An arginine on a helix near the C-terminus of arylmalonate decarboxylase from Thermoplasmatales marked the site chosen for a nanobody. Its long, positively charged side chain offered both a surface to lie against and a tip for hydrogen bonds, on a part of the target that mixed acidic and hydrophobic residues.

The target sequence was: MIRIGLIIPANNAAIEYDLYNMPHYDMSFHFTRMRSTGGCEPRDVKQFKRDLNNAFKMLEWSDIIVYGRTYGTHKNMDSIIEILKNPIIPEIAVKNFLNDNNYRSVFIGTPYIYERAKKESEFFNDYNVTGFFYMNKIYGIDISNTKPDEILSMLDENSDKIKDADAIYIACTALSTSNILNRIRDEFNRPVISENSAILYGIERALDININIPGL

The starting nanobody sequence was: QVQLQESGGGLVQPGGSLRLSCAASGFTFSTYAMSWVRQAPGEGREWVSAINYDGNITYYADSVKGRFTIARDNVKNTLYLLMDSLKSDDTAVYYCARSPGQGTKLELFKIWGQGTQVTVSS

Co-folded model of the target and the binder:
């Protein structure tokens, strides 16, 4: 039994289902929730670090720690890595997936409002981002209630930009994709990685095991 | 093949210094965290130090903190351990290893070098 400790957004109602709905080897997932104070980045960095350390303490018996959030990663990545003692971070796992496969271009799907989707695209500026979509969702529960057909419709509307990309990345751990990752890969003839399947990819790399992750 | 090869071990007097190197090949070194682990004669393996993928965050066991420095060169695909103020208790085979995460059980580490012997004796 390999115990995976995850720190996730308070309002994420999808990640537990998504992870257990994908192949998970001999793993158990253990979740601790953190609130945010709005926006993509903490306003009070000292409080953020204190809250993060408290969440870590509740999971430090885990074999592997995952930071299952995007909150704080764009400006506070080093603090997250230091406090959680080199965790798996989904956005970094996505970059590792792209690099391991020599993928230079990526299409990005997000549930976010435009400004947040744009910042996510900019986080990947070392790659050719061929385009991105956004769905104008703000709250984690609304993102978690997204139906697969909404995601597929947004991808269909962007098929020309996807054809220019080596891979598809679907952002947000609150956006459930586990049921459609293989369908997306097959329909667009492109590998697709979500933040939730990137968690498994990060574990696969860390433990040198084969998880048979859908979409890849 | 994924390979890690340590070098730089040897015999040193107490209080001396030694630098270990670990050459990595067969994987994208710059995207993995790395550790040094040691095994003293007749004992189990003891985690010593770790470094994140780009080298800006380092971790040390209490027994070596302030005396050892971990570093990496992602251009040369090489991991280093600078050991200062060596003690007889530091005598061990030192292994380079690819880290799943800091604090992870050593039984979950899958990629190891062959080890290099460090002997601290007067």
């Amino acid at each position: 039994m390999i115990r995976i400790g995850l720190i996730i957004p308070a309002n994420n109602a999808a990640i537990e289902y998504d992870l257990y709905n994908m192949p998970h080897y001999d793993m158990s997932f253990h979740f601790t929730r953190m609130r945010s104070t709005g926006g993509c980045e903490p306003r009070d960095v000292k409080q953020f670090k204190r809250d993060l350390n408290n969440a870590f303490k509740m999971l430090e018996w885990s074999d592997i720690i995952v930071y299952g959030r995007t909150y704080g990663t764009h400006k506070n990545m080093d603090s997250i890595i230091e406090i959680l003692k080199n965790p798996i971070i989904p956005e970094i796992a996505v970059k590792n997936f792209l690099n391991d496969n020599n993928y230079r271009s990526v299409f990005i799907g997000t549930p976010y409002i435009y400004e947040r989707a744009k910042k996510e695209s900019e986080f990947f500026n070392d790659y050719n981002v061929t385009g991105f979509f956004y769905m104008n969702k703000i709250y984690g529960i609304d993102i978690s209630n997204t139906k697969p057909d909404e995601i597929l419709s947004m991808l269909d509307e962007n098929s020309d930009k996807i054809k220019d990309a080596d891979a598809i990345y679907i952002a947000c751990t609150a956006l459930s994709t586990s049921n459609i990752l293989n369908r997306i890969r097959d329909e667009f003839n492109r590998p697709v990685i979500s933040e939730n399947s990137a968690i498994l990819y990060g574990i696969e790399r860390a433990l040198d095991i084969n998880i048979n992750i859908p979409g890849l | 093949q994924v390979q890690l090869q340590e070098s730089g071990g040897g015999l040193v007097q107490p209080g001396g210094s030694l630098r270990l190197s670990c050459a990595a090949s067969g994987f994208t070194f710059s995207t993995y965290a790395m550790s040094w682990v040691r095994q003293a004669p007749g004992e189990g393996r003891e985690w010593v130090s770790a470094i994140n993928y780009d080298g800006n965050i380092t971790y040390y066991a209490d027994s070596v903190k302030g005396r050892f420095t971990i570093a990496r060169d992602n251009v040369k695909n090489t991991l280093y351990l600078l050991m200062d103020s060596l003690k007889s208790d530091d005598t061990a085979v030192y292994y380079c290893a690819r880290s799943p995460g800091q604090g992870t059980k050593l039984e979950l580490f899958k990629i190891w070098g062959q080890g290099t012997q460090v002997t601290v004796s007067s």

All structures and effects on binding described here were predicted by a model, and none was measured in a laboratory. Residues are numbered sequentially along each chain, without an antibody numbering scheme.

In the starting design, T31 and Y32 of the binder's CDR1 met that arginine, target R205. CDR2 lay along target residues D78 to N86, and CDR3 reached target D63, K85 and A206 to D208. Each variant was made from the best design so far, called the working design, and compared with it.

The first variant combined Y32E in CDR1 with P100R in CDR3 and was far less likely to bind, by the model. Y32 had rested against target R205, and P100 against target A206 and L207. Placing charges at these packing positions may have been costly, but the model found no reliable pose, and the two effects could not be separated.

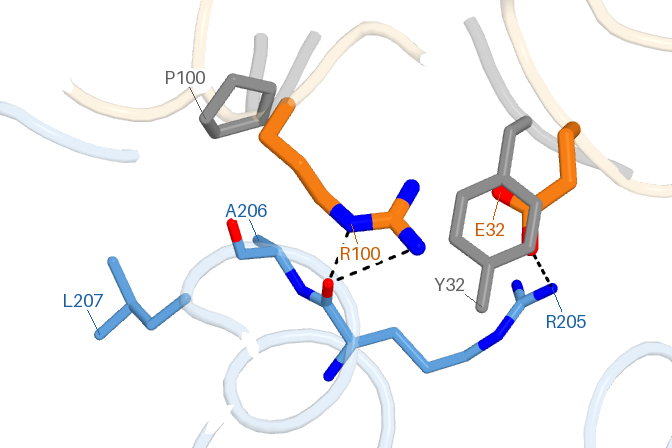
Binder mutations P100R and Y32E, with old side chains in gray, new ones in orange, and target R205, A206 and L207 in blue. These views use one predicted model apiece and draw its polar contacts as dashes; some don't hold up in repeat predictions, and the text doesn't count them.

Pairing N56Y in CDR2 with G101D in CDR3 also made predicted binding much less likely. N56 had formed a hydrogen bond to target D78, while G101 had only grazed target K85 and N86. The variant could not be placed with confidence, so crowding by the larger side chains remained only a possible explanation.

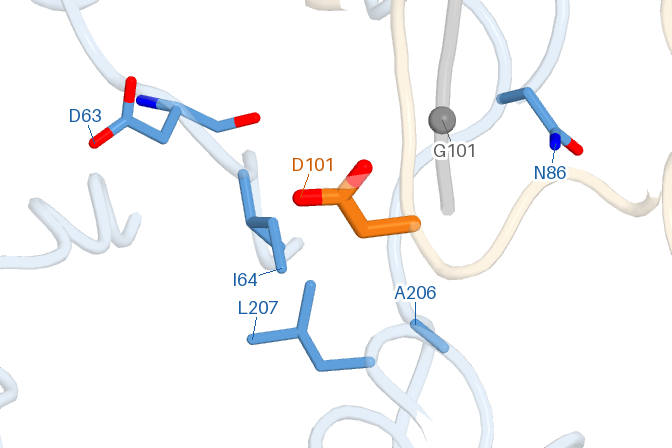
G101D, with the variant laid onto the earlier design's pose, near target D63, I64, N86, A206 and L207.

With the single CDR2 mutation Y59W, the model judged the nanobody far more likely to bind. The tyrosine had hydrogen-bonded to the backbone of target I81 and N86 and leaned on K85. Tryptophan gave up those bonds and packed against I81, K85 and N86, suggesting that a broad aromatic face suited this patch better than a hydroxyl group did. This variant became the working design.

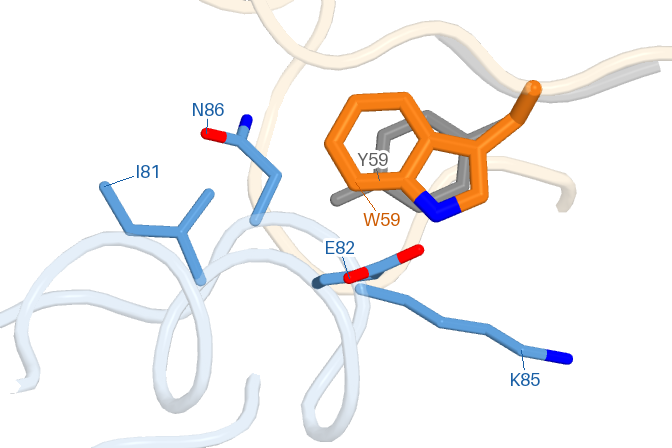
Y59W beside target I81, E82, K85 and N86.

N56H, in CDR2, left the modelled likelihood of binding about the same. The asparagine's hydrogen bond to target D78 gave way to a glancing contact from histidine, which implied that this bond contributed little by itself. The working design kept N56.

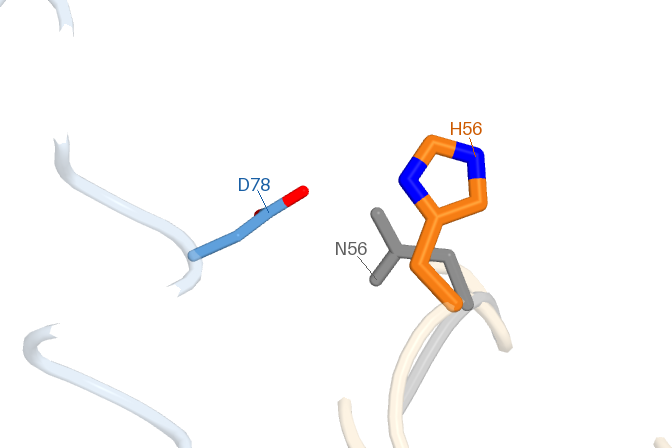
N56H beside target D78.

A variant carrying W59S in CDR2 and K110V in CDR3 was predicted to be far less likely to bind. W59 had covered target I81, K85 and N86, and K110 had lain along target L207 and D208. The shorter replacements probably offered too little surface, although no dependable pose emerged to show which mattered more.

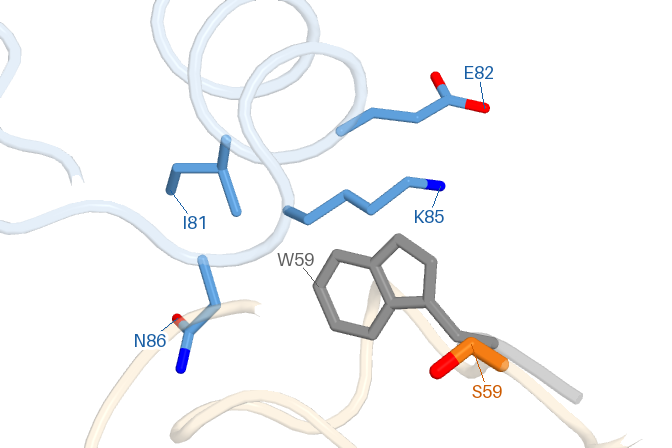
W59S beside target I81, E82, K85 and N86.

The CDR2 mutation G55T made binding less likely, according to the model. Neither residue had a steady contact with the target, but the neighboring binder residue N56 lost its hydrogen bond to target D78. Since N56H had shed that bond at no evident cost, a change in loop shape was the more plausible cause. Glycine can adopt backbone angles that are unfavorable for the branched threonine.

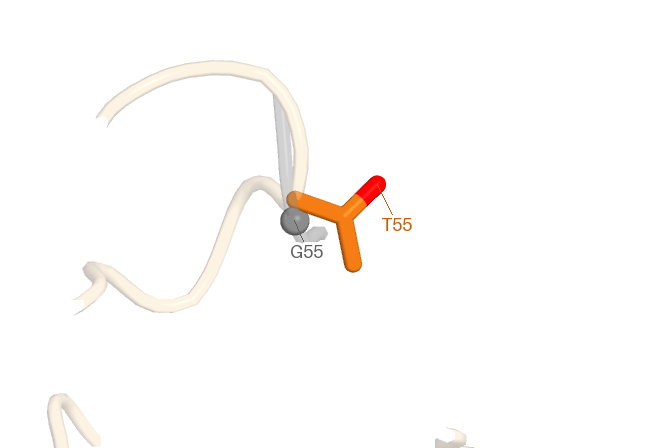
G55T, with no target residue close enough to be drawn.

Two CDR3 mutations, P100G and I111R, together made the nanobody more likely to bind in the prediction. I111 had scarcely reached target D208, whereas arginine formed a salt bridge with it, joining binder R98 at that carboxylate. Glycine retained little of the proline's packing on target A206, and binder Y32 lost a hydrogen bond that it had been making to target R205. The new charge pair, a more flexible loop, or both may have outweighed those losses. Both mutations were carried forward.

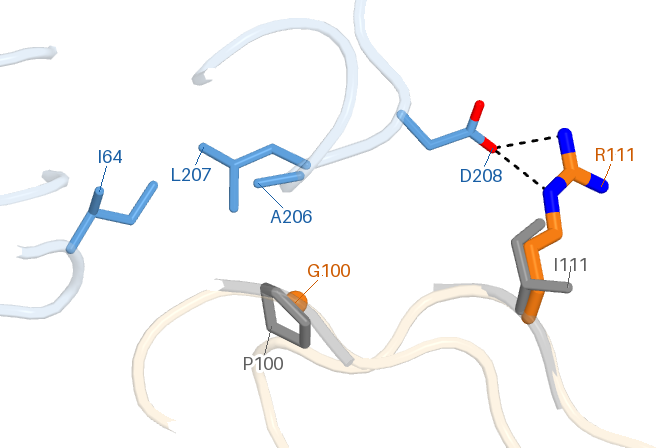
P100G and I111R with target I64, A206, L207 and D208.

Restoring two original residues through W59Y and G100P gave a variant that the model found far less likely to bind. Tyrosine regained its hydrogen bonds to the backbone of target I81 and N86 but lacked the tryptophan's packing on I81. Proline again pressed against target A206, and binder Q102 gained packing and a backbone hydrogen bond with target K85. Recovered hydrogen bonds were thus a poor guide to the outcome. The result fitted the earlier preference for tryptophan, though proline may have shared the cost.

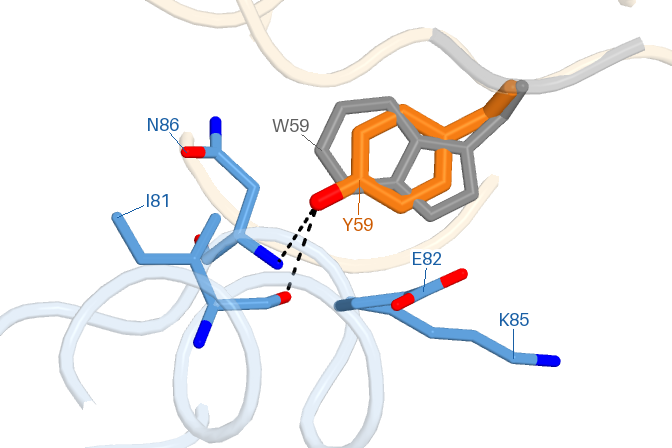
W59Y beside target I81, E82, K85 and N86.

Next came T28N in CDR1 with Q102Y in CDR3, which raised the computed likelihood of binding. Asparagine formed a hydrogen bond to target D100, which threonine had only brushed. Q102 had touched target I65 and hydrogen-bonded to the backbone of D63, L84 and K85. The tyrosine settled among target F56, E60, S62, D63, I64, I65 and K85 and made a hydrogen bond to the backbone of E60. A ring with a polar tip seemed well matched to this mixture of hydrophobic side chains and exposed backbone, but neither mutation was tested alone. Both entered the working design.

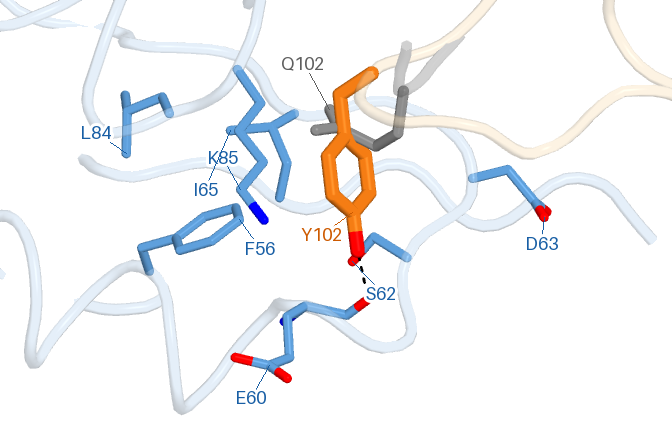
Q102Y among target F56, E60, S62, D63, I65, L84 and K85.

By the model, N52E in CDR2 with L108I in CDR3 left the nanobody much less likely to bind. Glutamate packed against target I81, which asparagine had hardly touched, and isoleucine kept the leucine's contacts with target D63 and L207. The losses appeared elsewhere: binder N56 no longer bonded to target D78, and binder Y102 and K105 stopped packing on target D63. A negative charge near the acidic target helix, or a branched residue that shifted CDR3, could have been responsible.

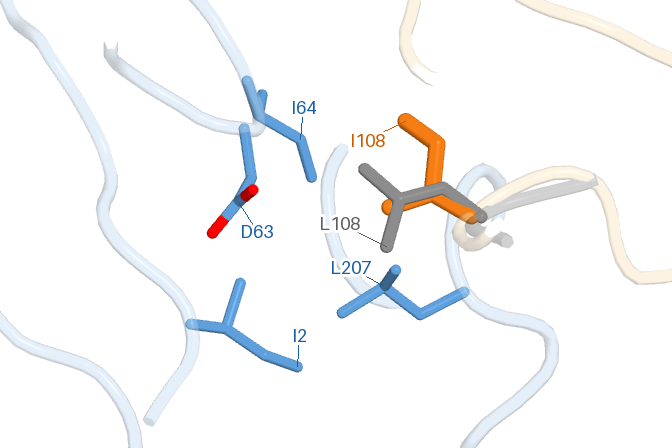
L108I with target I2, D63, I64 and L207.

Combining T31W in CDR1 with K105H in CDR3 sharply lowered the predicted chance of binding. T31 had hydrogen-bonded to target R205 through both backbone and side chain, and K105 had packed against target D63 and formed a salt bridge with it. No trustworthy pose was obtained. On chemical grounds, tryptophan may have been too bulky, and the shorter, mostly neutral histidine a poor partner for aspartate.

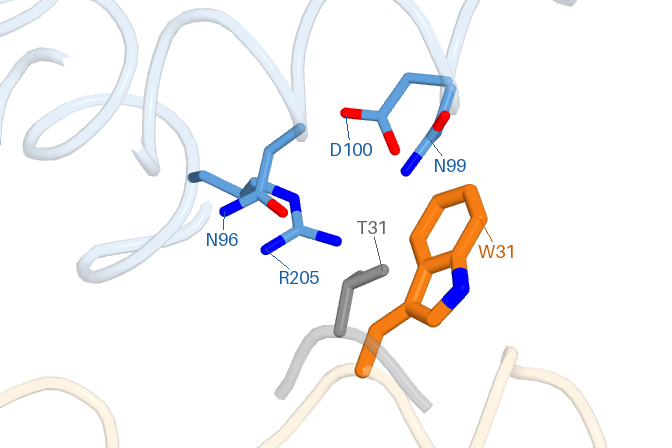
T31W near target N96, N99, D100 and R205.

On its own, K110S in CDR3 made the design less likely to bind in the model. Lysine had packed along target L207 and D208, whereas serine made only faint contact with A206, L207 and D208. Because no salt bridge had been seen for this lysine, its value probably lay partly in the reach of its hydrocarbon stem.

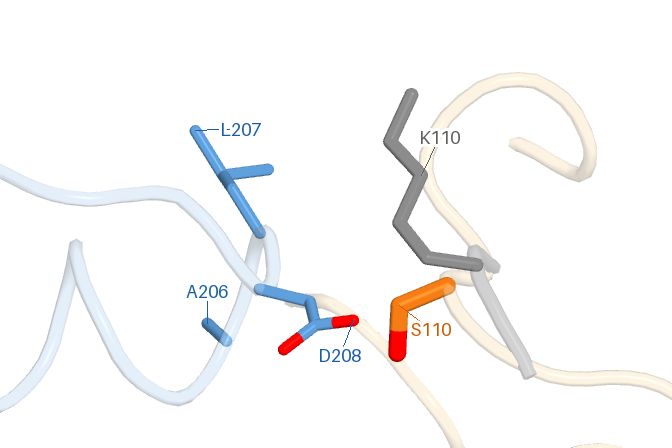
K110S beside target A206, L207 and D208.

The variant with I57N in CDR2 and G100P in CDR3 came out of the prediction less likely to bind. Isoleucine had lain across target D78, I81 and E82. Asparagine still packed on I81, but made hydrogen bonds to E82 and the backbone of D78, while binder N56 lost its own bond to D78. Proline packed on target A206 and L207, and binder Y102 exchanged its contacts with target E60 for a backbone hydrogen bond to target K85. Proline may therefore have repositioned CDR3, although weaker hydrophobic packing at position 57 could also have explained the result.

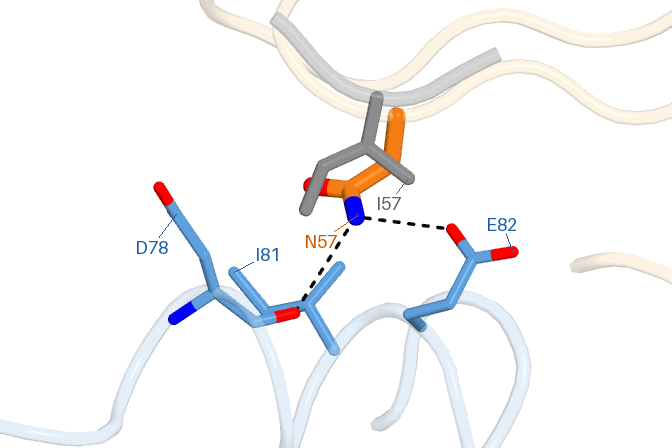
I57N beside target D78, I81 and E82.

W59H, in CDR2, made binding far less likely by the model's estimate. Histidine packed on target E82 and K85 and hydrogen-bonded to the backbone of E82, giving up I81 and N86. Binder Y53 gained a contact with target I92, but the hydrogen bonds from binder N28, Y102 and G103 to target D100, E60 and K85, respectively, disappeared. Such distant effects suggested that the large indole ring helped to seat the whole nanobody.

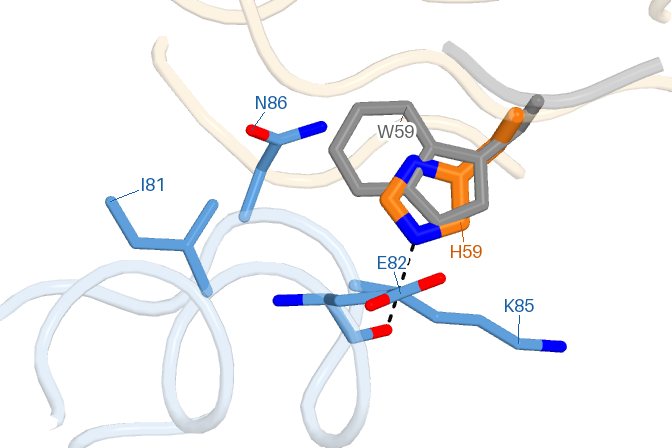
W59H beside target I81, E82, K85 and N86.

When I57R and W59Y were introduced together in CDR2, the nanobody was computed to be much less likely to bind. I57 and W59 had jointly covered target I81 and the nearby D78, E82, K85 and N86. The variant's placement was too uncertain for contacts to be read. Any attraction between arginine and the acidic helix apparently failed to make up for replacing these hydrophobic side chains.

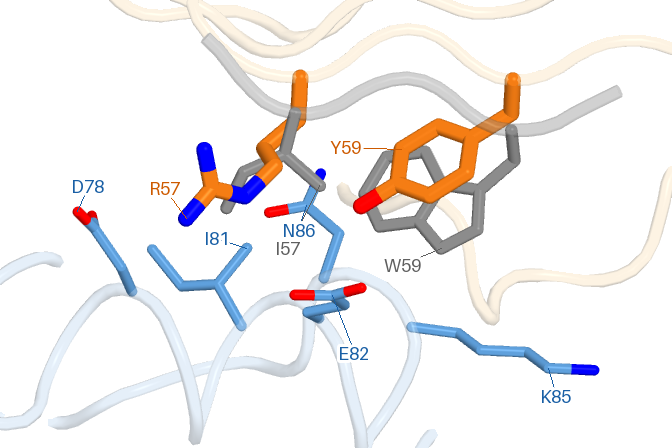
I57R and W59Y with target D78, I81, E82, K85 and N86.

Y32E in CDR1, paired with S99T in CDR3, gave a design far less likely to bind, by the model. In the working design, Y32 both packed on target R205 and hydrogen-bonded to it, and glutamate replaced these contacts with a salt bridge. Threonine, like serine, only skimmed target N86. Binder W59 gained packing on target E82, but N28 lost its bond to target D100, T31 its backbone bond to target R205, and R98 its salt bridge to target D208. Both variants containing Y32E had fared poorly, suggesting that the arginine was better served by an aromatic partner, though neither isolated the mutation.

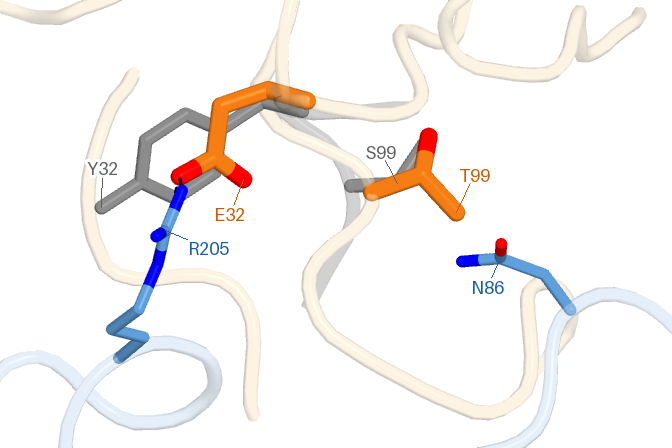
Y32E and S99T with target N86 and R205.

The best design overall carried T28N, Y59W, P100G, Q102Y and I111R. The model rated it far more likely to bind than the starting nanobody and predicted its interface with confidence.

Its sequence was: QVQLQESGGGLVQPGGSLRLSCAASGFNFSTYAMSWVRQAPGEGREWVSAINYDGNITWYADSVKGRFTIARDNVKNTLYLLMDSLKSDDTAVYYCARSGGYGTKLELFKRWGQGTQVTVSS

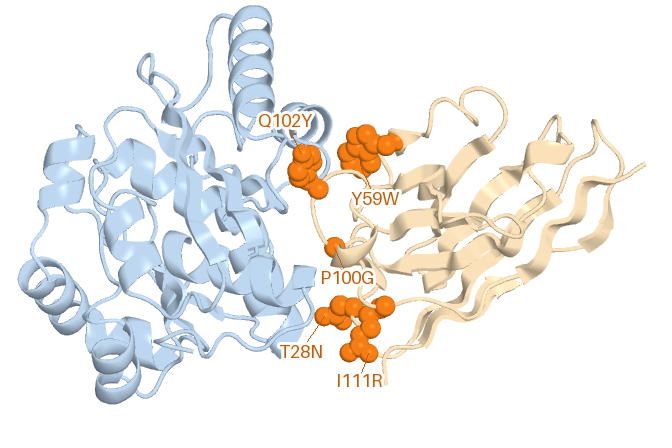
The whole final complex, with the target in pale blue, the binder in pale orange and the side chains that differ from the start as orange spheres.

For this target, the predictions favored a binder with large aromatic side chains supported by polar and charged contacts. The clearest preference was for tryptophan at binder position 59, over target I81, K85 and N86, with the hydrophobic I57 alongside. Paired mutations supported tyrosine at 102 against target F56 and the segment from E60 to I65, asparagine at 28 facing target D100, glycine at 100, and arginine at 111 joining R98 at target D208. The favored design also kept the small, polar T31 and aromatic Y32 on target R205, the positive K105 on target D63, and L108 and the long K110 against target L207.

The predictions disfavored smaller residues at binder position 59, a short side chain at 110, and threonine in place of glycine at 55. Less certainly, because they were tried only in pairs, they also disfavored proline at 100 and new charges at 32, 52, 57, 100 or 101. Variants that traded packing for a new hydrogen bond or salt bridge were generally predicted to be less likely to bind.